Student: A tryptophan sits in a strand of this site on ribonuclease Z from Bacillota, and a nanobody lies against that strand. How do edits to the nanobody change the fit?

The target is: MEVILTLENRNGMLFNHRRLSRDRRVCEKILDYSNEKELWMNAYSRKLFTDLTDINSIQVDEEFLDKSQSICFVENQDITPYLPKIDTLVLFQWNRDYPADFFFTVDLSQWNLISTEDFEGTSHEKITMEVYKKDL

The starting nanobody is: QVQLVESGGGLVQAGGSLRLSCVVSGSDFDEDITGWYRQAPGKQRELVAAIRNAGRIYYVDSVKGRFTISKDNAKKTVYLQMNSLKPEDTADYFCNLVRNGPYGGSVWGQGTQVTVSS

Tutor: The structures and binding effects are a prediction model's informed guesses, not measurements. That tryptophan is the target's W111; numbering is sequential along each chain, not by an antibody scheme. Each round edits the running best and is compared with it.

Student: In CDR2, N53 hydrogen-bonds to the target's T116 and D118 and rests against T128. Does N53F reduce affinity?

Tutor: Yes, it reduces predicted affinity, and no reliable pose emerges. A bulky ring without hydrogen-bonding groups probably suits this polar patch poorly.

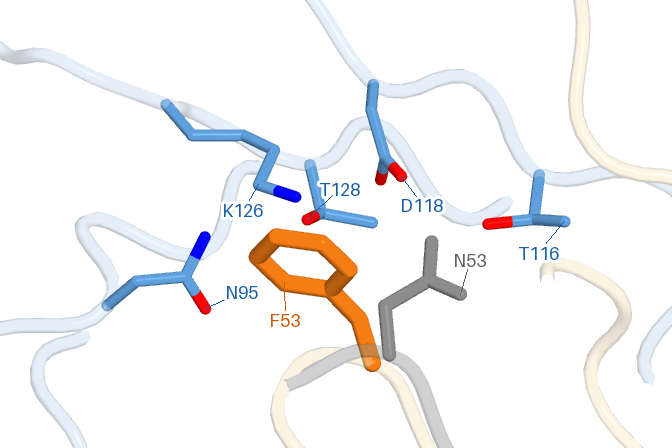
N53F near target T116, D118 and T128, with the old side chain gray, the new one orange and target residues blue. Here and below, any dashes link polar atoms that lie close in one sampled model; the text goes by what most predictions agree on, which may be fewer bonds.

Student: Y58, also in CDR2, hydrogen-bonds to the target's D107 and S109 backbone. What is the impact of Y58L?

Tutor: Predicted binding strength increases greatly, making this the running best. Leucine packs against the target's L108, although binder L47 loses its backbone bond to S109. A compact hydrophobic contact seems worth more here than tyrosine's hydrogen bonds.

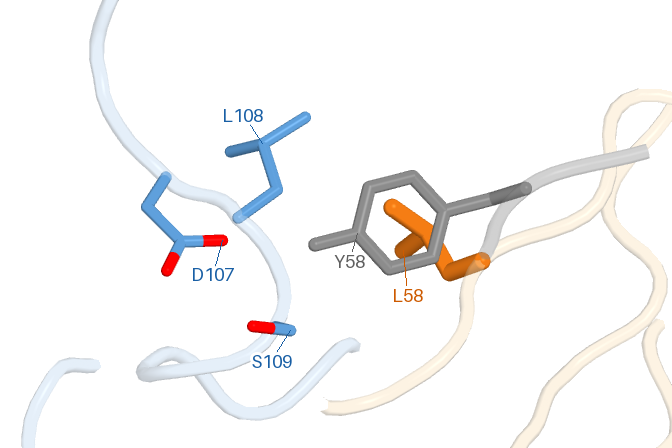
Y58L beside target D107, L108 and S109.

Student: N100 in CDR3 touches the target's T116 and hydrogen-bonds to D118's side chain and backbone. Is N100S better, worse or a tie?

Tutor: Far worse, by prediction, with no dependable pose. Serine is probably too short to bridge D118 as the amide does.

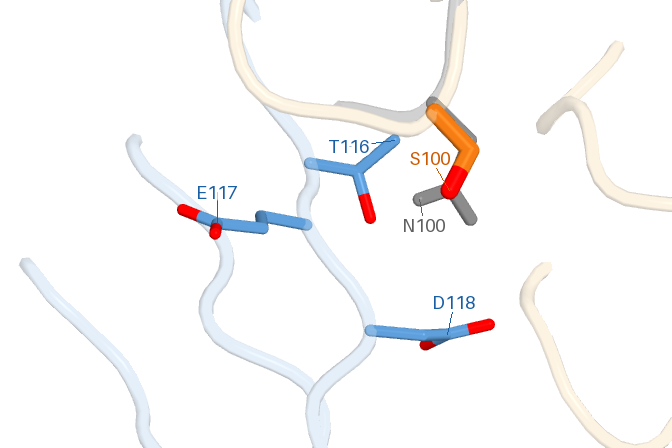
N100S beside target T116, E117 and D118.

Student: Its neighbor R99 only grazes the target's T116. Tighter or looser after R99K?

Tutor: Neither, really, in the prediction. Lysine keeps the charge and the same glancing contact, so little changes. R99 stays.

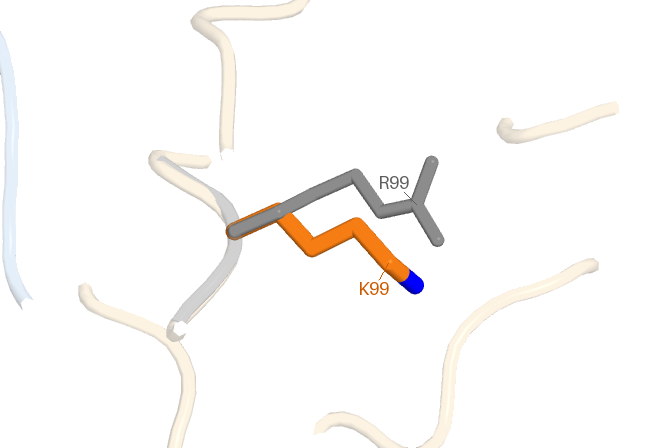
R99K, with no target residue close enough to draw.

Student: R52 in CDR2 forms a salt bridge with the target's E130 and a hydrogen bond with Y132, while P102 in CDR3 rests on E117. What does R52W/P102R do?

Tutor: It sharply weakens predicted binding and leaves the pose uncertain. Tryptophan's bulk or the loss of proline's rigidity could be responsible; the pairing hides which.

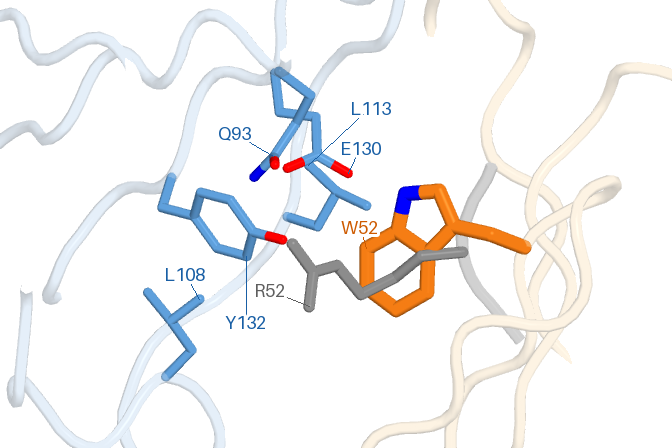
R52W overlaid on the earlier design's pose, near target L113, E130 and Y132.

Student: With R52F alone replacing that link to E130 and Y132, how would the binder fare?

Tutor: Likely far worse than the running best. The ring packs on the target's L113 and E130, but binder N53 loses its hold on T116 and T128, and binder R56 its bond to N95. In this setting, the packing apparently cannot repay the lost polar contacts.

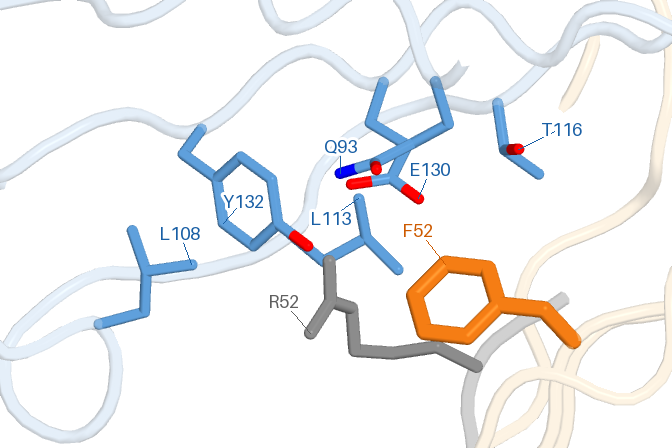
R52F among target L113, E130 and Y132.

Student: L58 packs on the target's L108, and R99 skims T116. Does L58Y/R99E reduce affinity?

Tutor: Yes, predicted affinity falls steeply, with no credible pose. Restoring tyrosine presumably surrenders the earlier gain, and glutamate may be repelled by the target's acidic E117 and D118, but their shares cannot be separated.

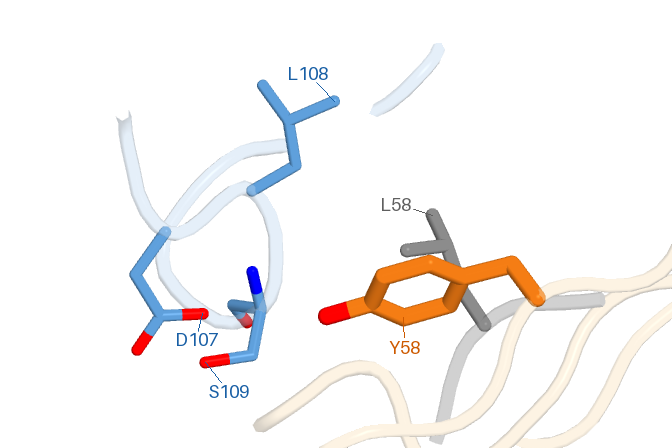
L58Y beside target D107, L108 and S109.

Student: R56 in CDR2 lies against the target's Q93 and hydrogen-bonds to N95. What is the impact of R56A?

Tutor: Predicted binding strength drops greatly, and the model finds no convincing pose. Alanine presumably cannot reach either partner.

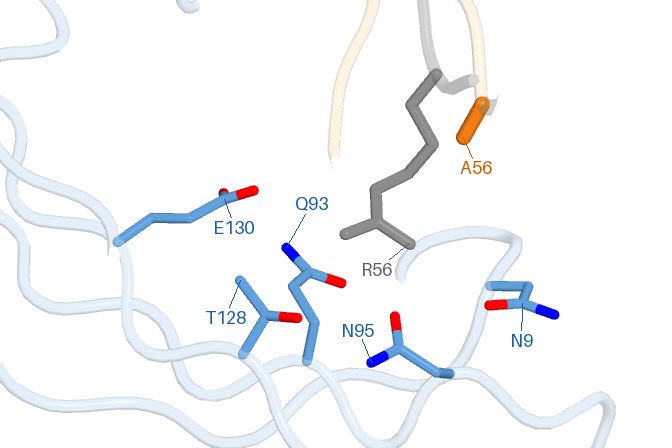
R56A near target Q93, N95 and E130.

Student: Back to L58 and its contact with the target's L108. Is L58F better, worse or a tie?

Tutor: Far worse in the model, without a settled pose. Phenylalanine and tyrosine both trail leucine, suggesting that this spot prefers a smaller, branched side chain to a flat ring.

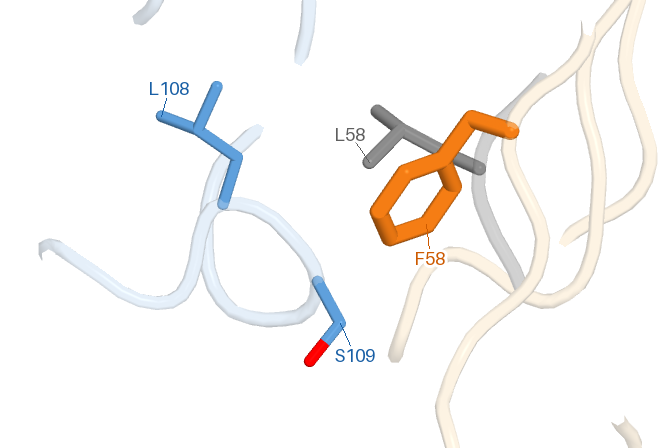
L58F beside target L108 and S109.

Student: E31 in CDR1 sits near the target's D118, negative beside negative. Tighter or looser after E31F?

Tutor: Much looser, as predicted, with no trustworthy pose. Removing a repulsion might seem helpful, so the contacts do not explain this one.

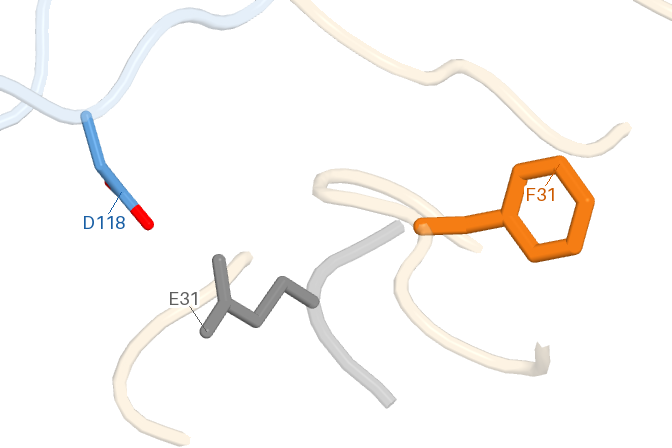
E31F overlaid on the earlier design's pose, near target D118.

Student: R52 holds the target's E130 and Y132, and G101 in CDR3 bonds to T116, backbone to backbone. What does R52K/G101E do?

Tutor: It greatly weakens modelled binding, leaving no clear pose. Lysine may not reproduce arginine's bonding geometry, while glutamate may strain the loop or repel nearby acids. Neither edit is isolated.

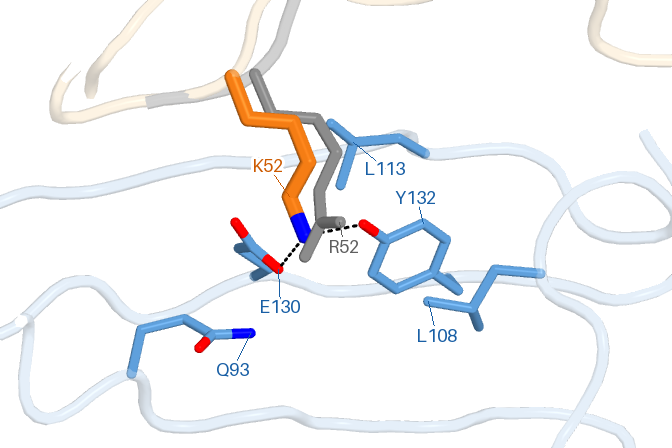
R52K near target L113, E130 and Y132.

Student: How would the binder fare with R56Q, at the position touching the target's Q93 and N95?

Tutor: Likely far worse than the running best, and the pose is unresolved. Glutamine can hydrogen-bond, so polarity alone seems insufficient; arginine's length or charge may matter.

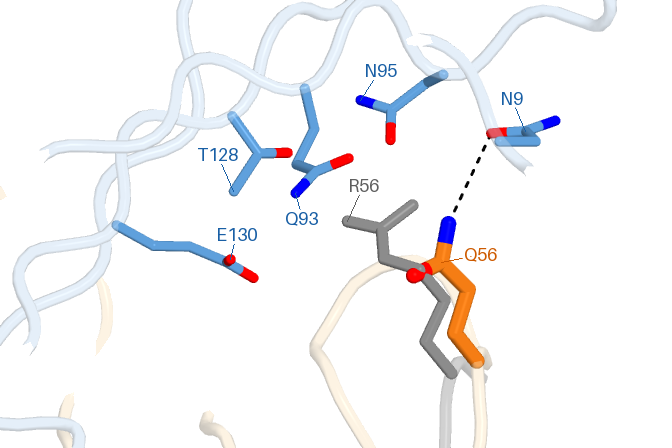
R56Q near target Q93, N95 and E130.

Student: Does R56E, reversing the charge beside Q93 and N95, reduce affinity?

Tutor: Yes, it reduces predicted affinity heavily, again without a reliable pose. The target's nearby E130 could repel it, but neutral replacements also fare badly, so losing arginine is the likelier common cause.

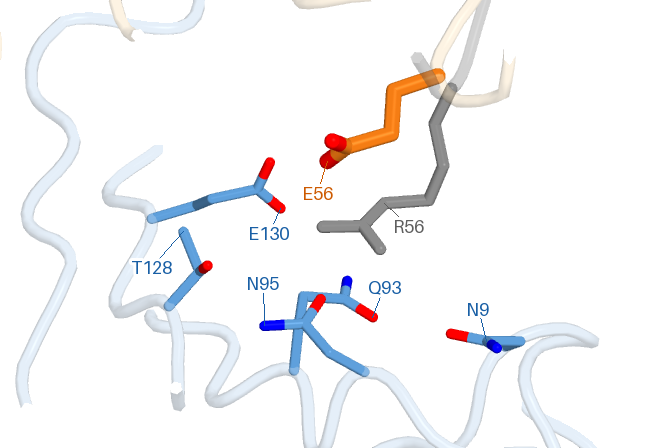
R56E overlaid on the earlier design's pose, near target Q93, N95 and E130.

Student: A54 in CDR2 only brushes the target's N95. What is the impact of A54L?

Tutor: Predicted binding strength increases, giving a new running best. Leucine packs on N95, and binder N53 switches a hydrogen bond from T116 to N95. The larger side chain probably fills space that alanine leaves empty.

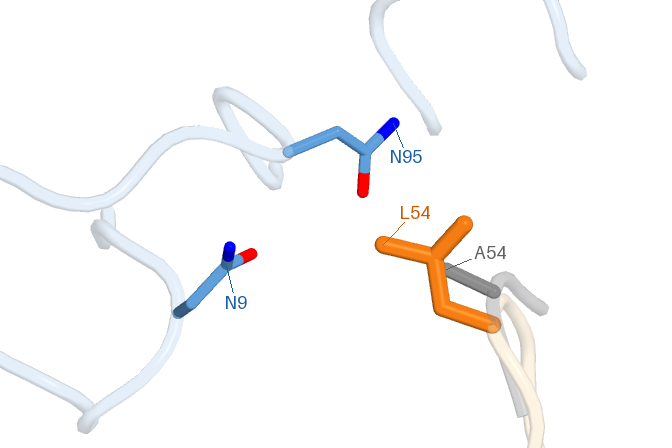
A54L beside target N9 and N95.

Student: I33 in CDR1 packs on the target's L113 and T116, and Y59 in CDR2 makes faint contact with S109. Is I33A/Y59S better, worse or a tie?

Tutor: Better, by prediction, and both edits carry forward. A33 only skims its partners, and S59 has no lasting contact. Binder N53 lets go of N95 and bonds to T116 and D118. Less bulk may let CDR2 settle, though neither edit can be credited alone.

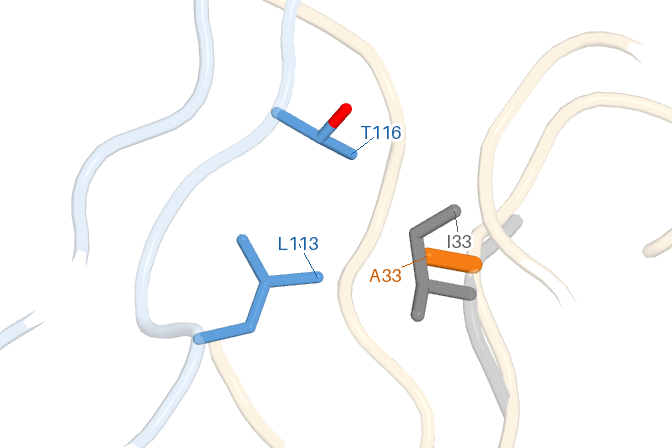
I33A beside target L113 and T116.

Student: N100 still hydrogen-bonds to the side chain and backbone of the target's D118. Tighter or looser after N100T?

Tutor: Much looser, in the model. Threonine bonds to the target's T116 backbone instead, while binder V98 and P102 lose their packing on T116 and E117. As with serine, a short hydroxyl side chain seems a poor substitute for the amide.

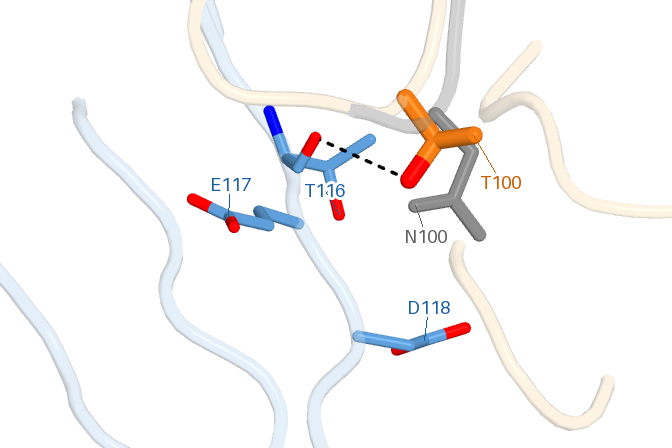
N100T beside target T116, E117 and D118.

Student: L54 now packs on the target's N95 and K126. What does L54T do?

Tutor: It strengthens predicted binding and becomes the running best. Threonine packs on the target's T128, and binder R56 trades its bond to N95 for bonds to Q93 and the N9 backbone. A modest polar side chain may fill this spot while suiting its surroundings better than leucine.

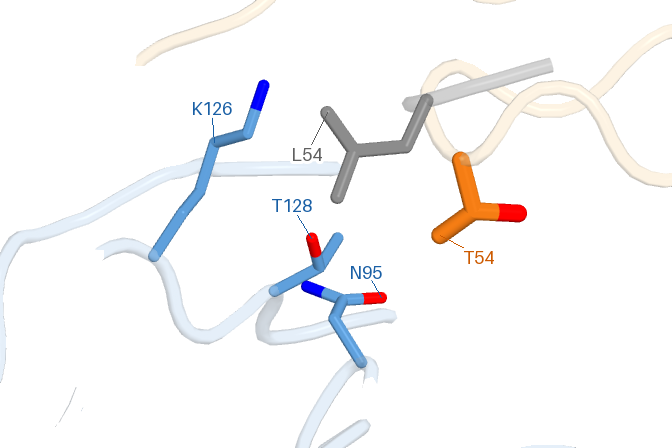
L54T among target N95, K126 and T128.

Student: R52 still engages the target's E130 and Y132, and N53 bonds to T116 and D118. How would the binder fare with R52F/N53S?

Tutor: Likely better than the running best, so both edits stay. F52 packs on L113 and E130, S53 keeps a bond to D118, and binder Y37 gains a bond to the L113 backbone. R52F alone is unfavorable in the earlier background, so serine or the intervening edits may be what accommodates the ring.

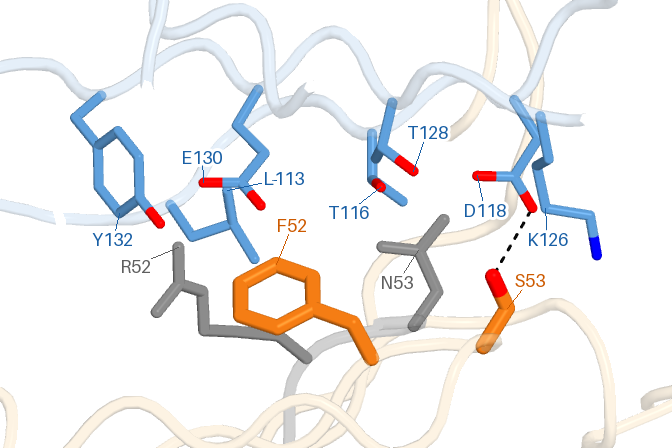
R52F/N53S near target L113, T116, D118, E130 and Y132.

Student: Which design comes out best overall?

Tutor: This last one, carrying I33A/R52F/N53S/A54T/Y58L/Y59S. It has a confidently modelled interface and is predicted to bind far better than the start.

Its sequence is: QVQLVESGGGLVQAGGSLRLSCVVSGSDFDEDATGWYRQAPGKQRELVAAIFSTGRILSVDSVKGRFTISKDNAKKTVYLQMNSLKPEDTADYFCNLVRNGPYGGSVWGQGTQVTVSS

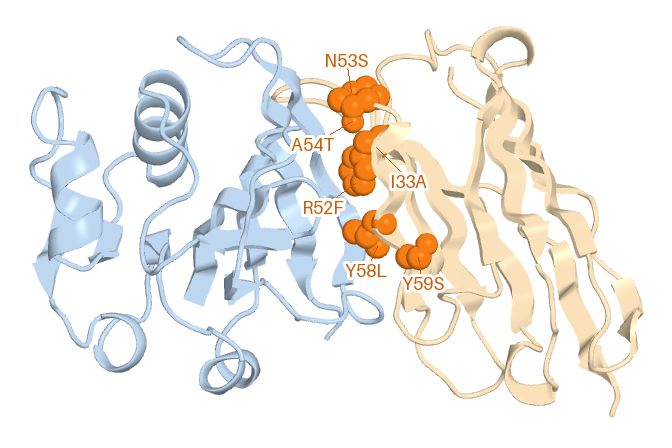
The final complex, with the target pale blue, the binder pale orange and side chains that differ from the start as orange spheres.

Student: So what does this target want from a binder?

Tutor: The predictions favor backbone pairing along its exposed edge, binder L47 with target S109 and binder G101 with target T116, supported by binder Y37 and V98 around L113.

They favor asparagine at binder position 100 to grip the target's D118, and leucine at 58 against L108 and Y132. Position 56 wants arginine, which finally packs on the target's Q93 and forms a salt bridge with E130. That bridge may help explain why phenylalanine now suits 52. Small polar residues fit 53 and 54, facing the target's D118 and N95, and alanine at 33 with serine at 59 is favored as a pair. Binder E31 is worth keeping, and ends in a salt bridge with the target's K126.

The predictions disfavor rings at binder positions 31, 53 and 58, serine or threonine at 100, shorter neutral or acidic residues at 56, and phenylalanine at 52 without the accompanying changes.